The target is a bacterial ABM domain-containing protein.

Target sequence: MNIIVAGYLSIKAGKRDEFINASLEAVSQARKHPDCEDFSVSADPIDQNRVNIFEKWKSRASLDVFRAEGPDNGSFALIDAFHVAEYEIGTFCHKES

Starting nanobody, numbered sequentially along the chain: EVQLLESGGGLVQPGGSLRLSCAASGFTFSNSVMSWVRQAPGKGPEWVSGISGKDGDTYYAASVKGRFTISRDNSKNTLYLQMNSLRAEDTAVYYCARYGSNGFSGSLDPRGQGTLVTVSS

The predicted pose of the binder on its target:
Amino acid sequence: MNIIVAGYLSIKAGKRDEFINASLEAVSQARKHPDCEDFSVSADPIDQNRVNIFEKWKSRASLDVFRAEGPDNGSFALIDAFHVAEYEIGTFCHKES
Amino acid sequence: EVQLLESGGGLVQPGGSLRLSCAASGFTFSNSVMSWVRQAPGKGPEWVSGISGKDGDTYYAASVKGRFTISRDNSKNTLYLQMNSLRAEDTAVYYCARYGSNGFSGSLDPRGQGTLVTVSS
Repeated sequence: MNIIVAGYLSIKAGKRDEFINASLEAVSQARKHPDCEDFSVSADPIDQNRVNIFEKWKSRASLDVFRAEGPDNGSFALIDAFHVAEYEIGTFCHKES
Repeated sequence: EVQLLESGGGLVQPGGSLRLSCAASGFTFSNSVMSWVRQAPGKGPEWVSGISGKDGDTYYAASVKGRFTISRDNSKNTLYLQMNSLRAEDTAVYYCARYGSNGFSGSLDPRGQGTLVTVSS
């Protein structure tokens, strides 16, 4: 079952560049992971305190392993709020319903 | 392997108090950011509170700020959540979780079985 993780983070004022720089290792490692289909952490072009999140994983198990590997690098303290949800998606349907 | 064992849940009347505990093992607890996440019946997980490993700084969701207090005892590898002024909407299964830099959804990956808190008159 493919998992989509999508939404955004509110970052403390003035800390967005620091947060994105702190996330670079996670993005790089995720994109090397064979079960990660996409992974991005992106500055929002309109809201200076917003970071957009998109992840796509082949399974919950692969996502869980990846999350467990993350060290405490201080990035939690830069986040003001989480607005990210997880979605399970099924097999792509080739028929109209 | 990482193990998180939550306890302290129960049935309590509105306005009451409970203290949750989480026994942690399998990682360096004192270095880790820890959080509480809750899941009400029929709803998705909700981040409740977090505490840093370095400075012990605490963070709260708006829905619980002023009523809940997160704390930790690094000598016992134990995370706590003191819940005061409980309301019916606090009814949920409560999980402790380790936050890592790879978890952009607020550590919505609880590791334990959780402990049920029911607030009902």

All structures and outcomes here are computed predictions, not experimental measurements.

The first variant is Ser32Lys + Gly106Trp. In the starting binder, Ser32 in CDR1 has no steady partner, and Gly106 in CDR3 only grazes target Phe82. Carrying both substitutions, the binder is predicted to bind about like the start, which remains the working design. The pose shifts, and Trp106 settles against target Leu9, Phe19, Ser23 and Val41, while binder Ser101 loses its hydrogen bonds to target Pro71. The gains and losses may simply cancel.

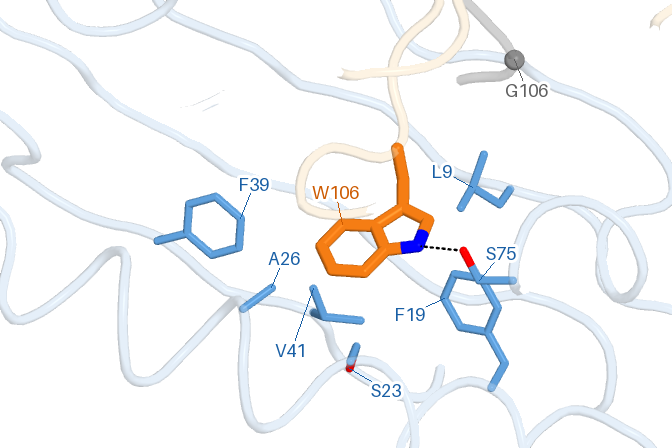
Gly106Trp near target Leu9, Phe19, Ser23 and Val41, with the old binder laid onto the new pose, the old side chain gray, the new one orange and target residues blue. The close-ups each come from a single predicted structure, whose polar contacts are dashed; only those that persist from model to model count as bonds in the text.

Tyr99Trp + Asn102Tyr changes CDR3, where Tyr99 rests on target Phe76 and Phe82, and Asn102 meets target Phe66, Arg67 and Gly70. Predicted binding strength for this variant is higher than for the start, so it becomes the working design. Trp99 keeps the Phe76 contact, while Tyr102 spreads across target Glu25, Ala26, Gln29, Phe66, Glu69 and Gly70 and makes a backbone hydrogen bond with Glu69. A broad ring plausibly fills this patch better than a small amide, though either substitution could contribute.

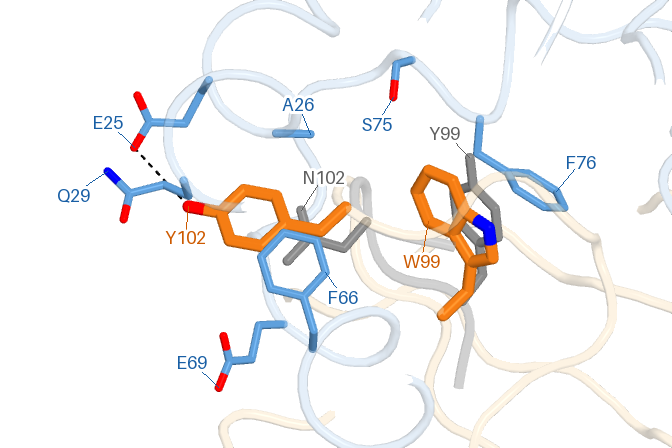
Asn102Tyr and Tyr99Trp with target Glu25, Gln29, Phe66 and Phe76.

Next comes Gly53Lys + Gly100Trp + Leu108Tyr. Gly53 in CDR2 and Leu108 in CDR3 hydrogen-bond through their backbones to target Asp72 and Arg67, respectively, and Gly100 skims the target from Arg67 to Gly70. What the trio does to modelled binding is weaken it greatly, and it is dropped. No reliable pose emerges, so crowding by the larger side chains is only a guess.

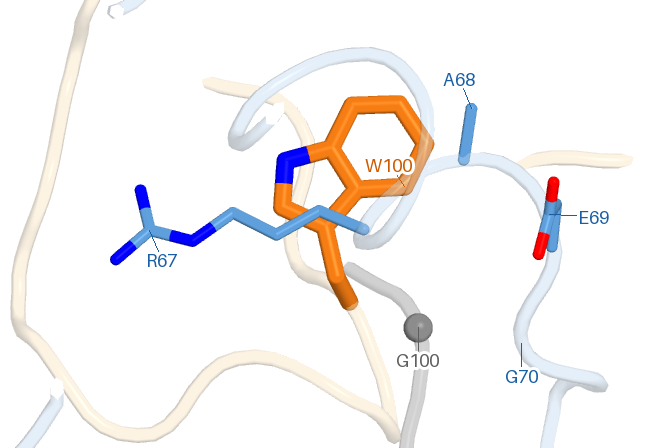
Gly100Trp beside target Arg67, Ala68, Glu69 and Gly70.

Gly103Asn replaces a CDR3 glycine whose backbone hydrogen-bonds to that of target Arg67. Carrying it, the binder is predicted to bind better than the working design, and the substitution is kept. Asn103 now lies against Arg67, although binder Leu108 loses its hydrogen bond to that residue and some nearby packing goes. The added side-chain contact, or a less floppy loop, may outweigh those losses.

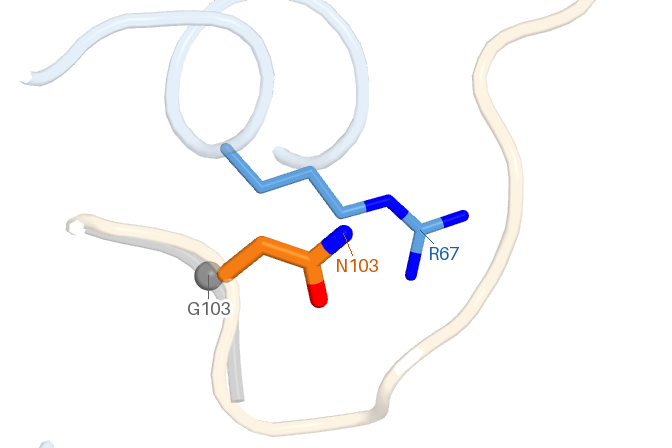
Gly103Asn next to target Arg67.

Val33Thr + Ser105Asp + Gly106Pro spans CDR1 and CDR3. Val33 touches target Asp72 and Phe76, Ser105 hydrogen-bonds to target Arg67 and touches Val84, and Gly106 brushes target Phe82. Computed binding strength is higher than for the working design, and all three carry forward. Thr33 hydrogen-bonds to Asp72 while staying on Phe76. Asp105 lies against Phe82 and Val84 and hydrogen-bonds to the Val84 backbone, and Pro106 covers Phe76 and Phe82. Threonine offers a hydroxyl on a valine-sized frame, and proline a rigid, nonpolar ring that suits aromatic neighbors, but their shares cannot be separated from the aspartate's.

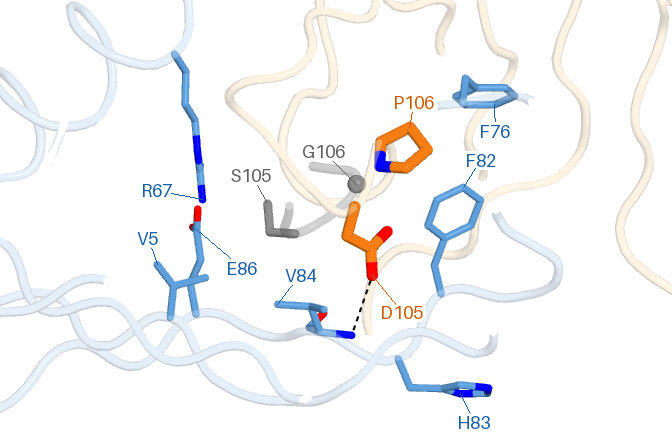
Ser105Asp and Gly106Pro with target Arg67, Phe76, Phe82 and Val84.

Asn103Glu + Asp105Arg alters the charges facing target Arg67 at one position and target Phe82 and Val84 at the other. What the pair does to predicted binding is weaken it sharply, so the working design stands. Glu103 still touches Arg67 and Arg105 still bonds to the Val84 backbone, but its Phe82 contact is gone, and binder Leu108 leaves target Val84 and Glu86. The long arginine may be displacing its neighbor.

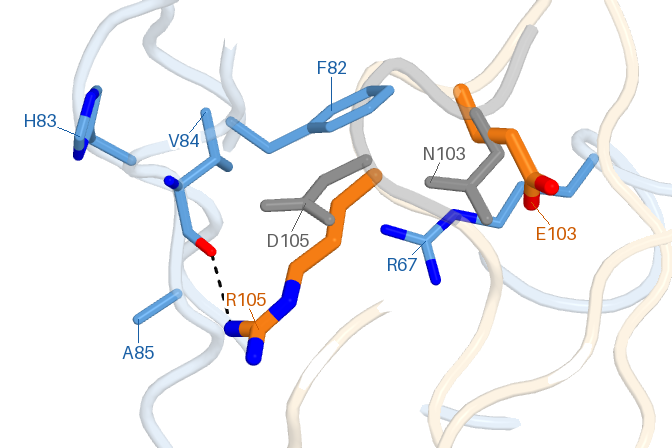
Asp105Arg and Asn103Glu with target Arg67, Phe82 and Val84.

Tyr102Ile + Asp105Asn replaces the binder's ring lying between target Glu25, Gln29 and Phe66, along with its aspartate on target Phe82 and Val84. Carrying these, the binder is expected to bind far worse than the working design, and neither is kept. Ile102 reaches only target Ala26 and Phe66, Asn105 moves to target Glu86, and the pose shifts, taking binder Thr33 and Tyr59 off target Phe76. Lost packing across both patches is a likely cause.

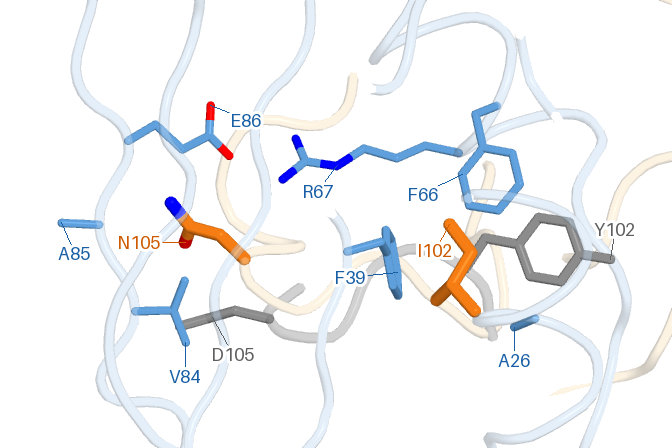
Tyr102Ile and Asp105Asn with target Ala26, Phe66, Val84 and Glu86.

In Trp99His + Asn103Tyr + Asp105Tyr, the outgoing tryptophan touches target Asp72, Ser75 and Phe76, the asparagine Arg67, and the aspartate Phe82 and Val84. Modelled binding strength is far lower than for the working design, which stays. The variant finds no dependable pose, leaving no contacts to explain the drop.

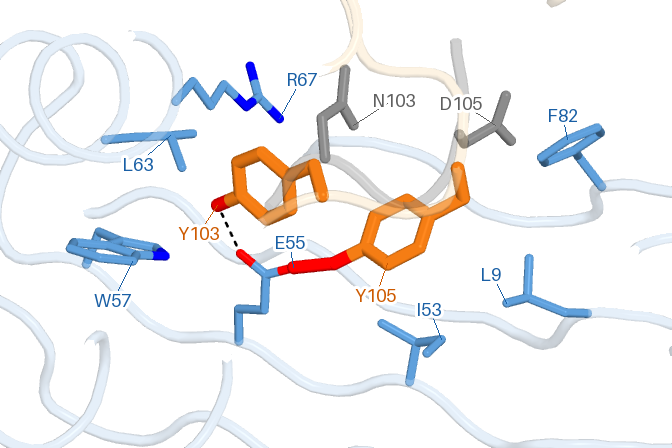
Asp105Tyr and Asn103Tyr among target Ile53, Glu55, Arg67 and Phe82.

Ser101Leu + Asp105Phe makes two polar CDR3 residues hydrophobic. Ser101 hydrogen-bonds to the backbone of target Pro71 and touches Asn73, while Asp105 bonds to the backbone of target Val84. The predicted effect on binding is to weaken it severely, and the pair is set aside. The pose is uncertain, but neither new side chain can form hydrogen bonds, which may matter beside exposed backbone.

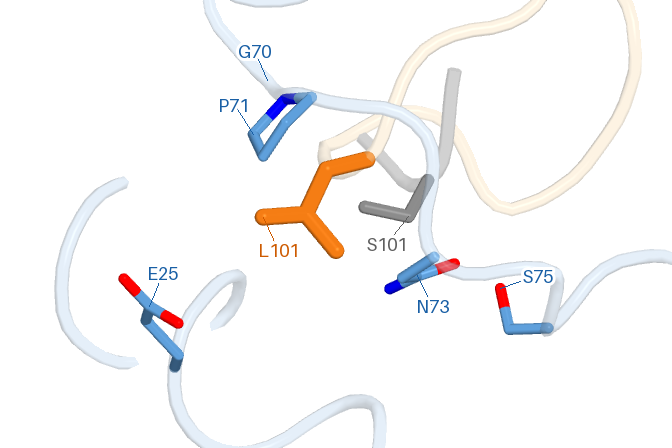
Ser101Leu near target Gly70, Pro71 and Asn73.

Asn31His + Phe104Leu pairs a CDR1 residue that just reaches target Asp72 with a CDR3 ring nestled among target Phe19, Ser23, Phe39, Val41 and Ile53. With both, the binder is predicted to bind worse than the working design, so they are discarded. His31 stays marginal, and Leu104 retains only Phe39 and Ile53. Poorer filling of this largely hydrophobic pocket, with nothing gained in return, could account for it.

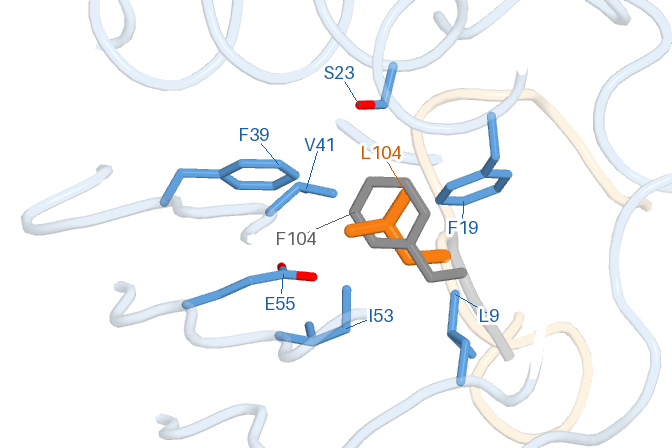
Phe104Leu among target Phe19, Phe39, Val41 and Ile53.

Gly100Glu + Leu108Met changes a glycine that skims target Gly70 and Pro71 and a leucine lying along target Val84, Ala85 and Glu86. Computed binding strength is much lower than for the working design, which is unchanged. Glu100 reaches target Arg67, but Met108 holds only Glu86. Binder Asp105 ends up near that same acidic residue, and framework Trp47 loses target Phe76. Charge repulsion and thinner packing may both contribute.

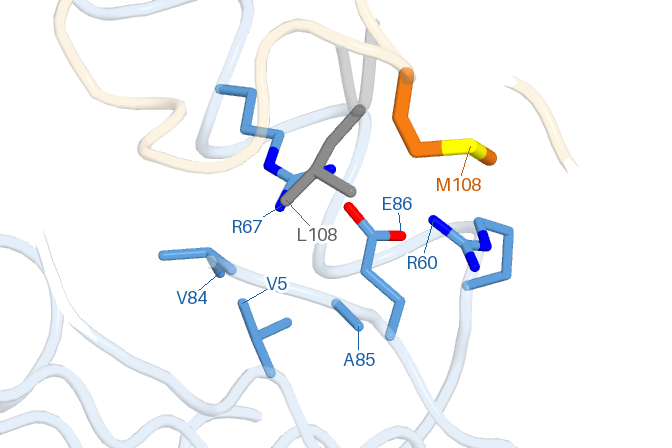
Leu108Met beside target Val84, Ala85 and Glu86.

Phe104Tyr adds a hydroxyl to the binder's ring in the pocket around target Phe19, Phe39 and Ile53. What this does to predicted binding is weaken it, and the tyrosine is not adopted. Its contacts are similar, with target Leu9 gained and Ser23 lost. The penalty may come from burying a polar group without a hydrogen-bonding partner.

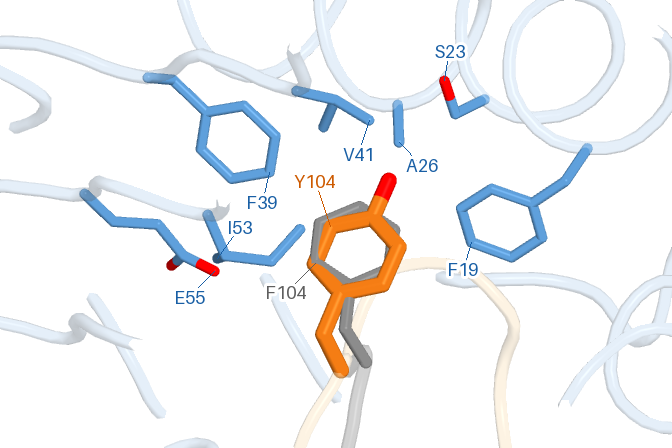
Phe104Tyr with target Phe19, Ser23, Phe39, Val41 and Ile53.

Gly50Trp + Asp105Ile + Leu108Pro involves a CDR2 glycine at the edge of target Phe76 and the CDR3 residues lining the target strand from Phe82 to Glu86. Carrying all three, the binder is modelled to bind far worse, so the working design holds. Trp50 reaches Phe76, but the pose shifts and binder Tyr59 loses it. Ile105 touches target Val5, Val84 and Glu86 without the old hydrogen bond, and Pro108 has no lasting contact. A loosened hold on the strand is one plausible reason.

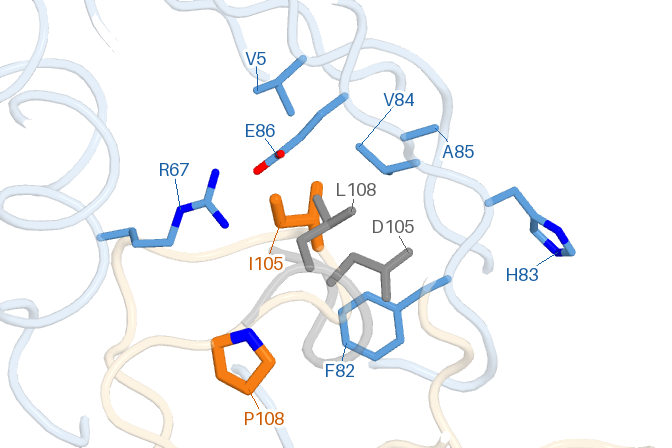
Asp105Ile and Leu108Pro with target Val5, Phe82, Val84 and Glu86.

Tyr102Gly removes the side chain that spans target Glu25, Ala26, Gln29, Phe66 and Glu69 through Pro71. Predicted binding strength is far lower than for the working design, and the tyrosine stays. The glycine hardly meets the target, and new hydrogen bonds from binder Arg98 to the target backbone do not compensate. Because this substitution comes alone, it points directly to Tyr102 as an anchor.

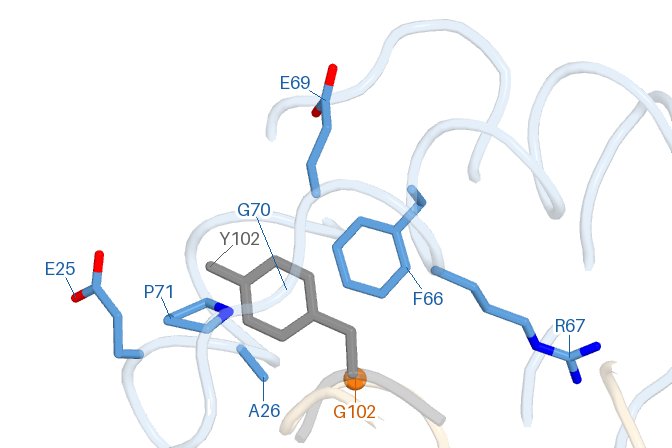
Tyr102Gly with target Glu25, Ala26, Phe66 and Glu69.

Gly100Thr + Phe104Pro replaces the glycine hovering by target Gly70 and Pro71 and the ring in the pocket of target Phe19, Phe39 and Ile53. What the pair does to computed binding is strengthen it, and both join the working design. Thr100 hydrogen-bonds to the backbone of target Arg67 and rests on Gly70, while Pro104 touches only Ile53. Filling the pocket therefore seems dispensable in this setting. The new bond, a loop stiffened by proline, or both may repay the lost packing.

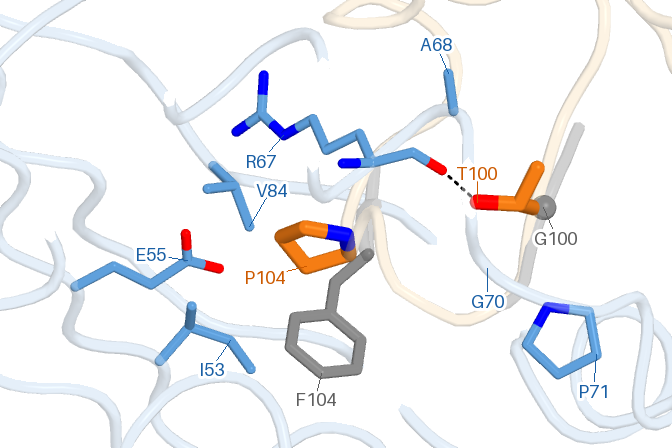
Phe104Pro and Gly100Thr with target Ile53, Arg67 and Gly70.

Ser101Val + Tyr102Phe removes hydroxyls from neighboring binder residues. In the working design, Ser101 hydrogen-bonds to the backbone of target Pro71, and Tyr102 now bonds to target Glu25. Carrying the pair, the binder is expected to bind worse, and neither is retained. Val101 keeps the backbone-to-backbone bond and Phe102 keeps the ring's packing, so the missing side-chain hydrogen bonds are the likely cost.

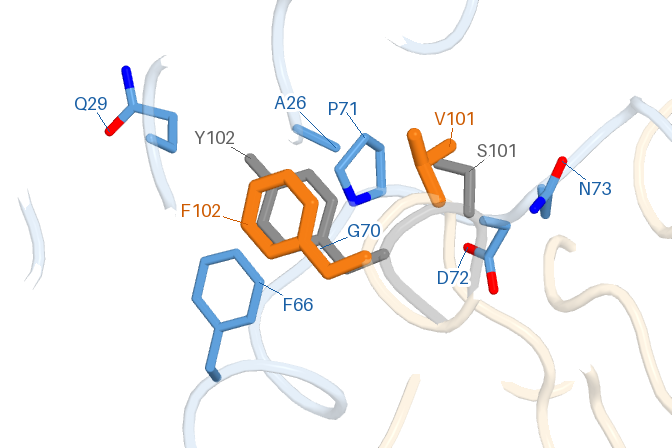
Tyr102Phe and Ser101Val with target Gln29, Phe66, Pro71 and Asn73.

Tyr102Phe alone removes just the hydroxyl that bonds to target Glu25. Modelled binding strength is lower than for the working design, which keeps its tyrosine. The ring covers much the same surface but cannot hydrogen-bond to Glu25, and binder Ser101 loses its side-chain bond to target Pro71. The hydroxyl seems to add to what the ring provides, perhaps by helping to position the loop.

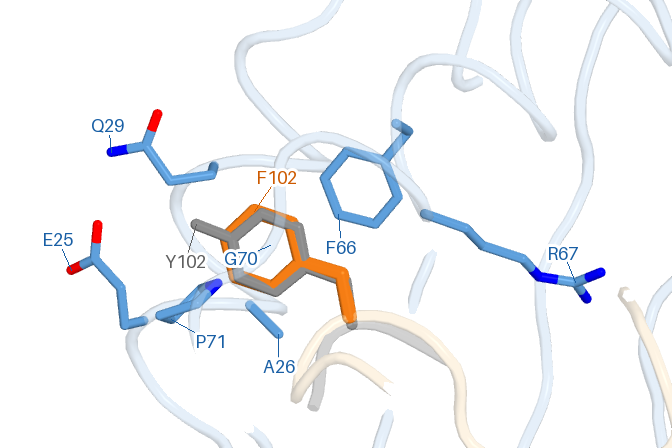
Tyr102Phe beside target Glu25, Ala26, Gln29 and Phe66.

In Ser32Thr + Pro106Leu + Leu108Asn, the outgoing serine grazes target Asp72, and the proline sits on target Phe76 and Phe82. The leucine touches target Val84 and Glu86 while its backbone bonds to Arg67. The predicted effect on binding is to weaken it greatly, and the variant is dropped. Without a trustworthy pose, lost rigidity and lost hydrophobic contact remain conjectures.

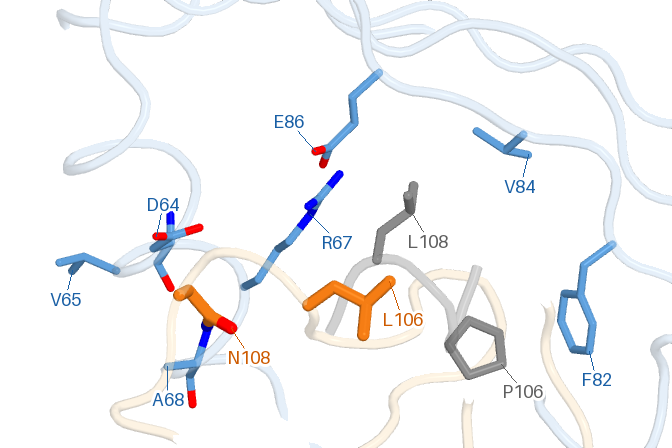
Leu108Asn and Pro106Leu near target Arg67, Phe82, Val84 and Glu86, with the variant laid onto the earlier design's pose.

The best design overall carries Val33Thr + Tyr99Trp + Gly100Thr + Asn102Tyr + Gly103Asn + Phe104Pro + Ser105Asp + Gly106Pro. It is predicted to bind far better than the start, with a confidently modelled interface.

Final sequence: EVQLLESGGGLVQPGGSLRLSCAASGFTFSNSTMSWVRQAPGKGPEWVSGISGKDGDTYYAASVKGRFTISRDNSKNTLYLQMNSLRAEDTAVYYCARWTSYNPDPSLDPRGQGTLVTVSS

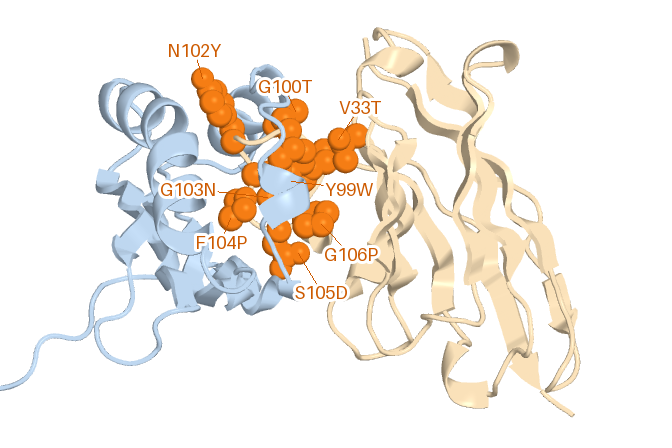
The final complex, with the target pale blue, the binder pale orange and side chains that differ from the start as orange spheres.

The predictions favor a binder that grips this target mainly through CDR3. The clearest preference is tyrosine at binder position 102, with its ring between the target helices bearing Ala26 and Phe66 and its hydroxyl on Glu25. Small polar residues suit the flanking positions: Thr100 and Ser101 hydrogen-bond to the target backbone, and Asn103, which is predicted to help on its own, lies against target Arg67.

Target Phe76 and Phe82 call for aromatic or nonpolar cover, supplied by binder Trp47, Tyr59, Trp99 and Pro106, with Thr33 bonding to target Asp72 alongside. Binder Asp105 and Leu108 hold the strand around target Val84. Every variant replacing either was predicted to bind far worse, though each carried other substitutions too. At binder position 104, phenylalanine is favored over tyrosine, and proline does well together with Thr100.

The predictions argue against shrinking binder Tyr102 or removing its hydroxyl, putting an unpaired hydroxyl into the pocket at 104, and loading several bulky side chains into the loops at once.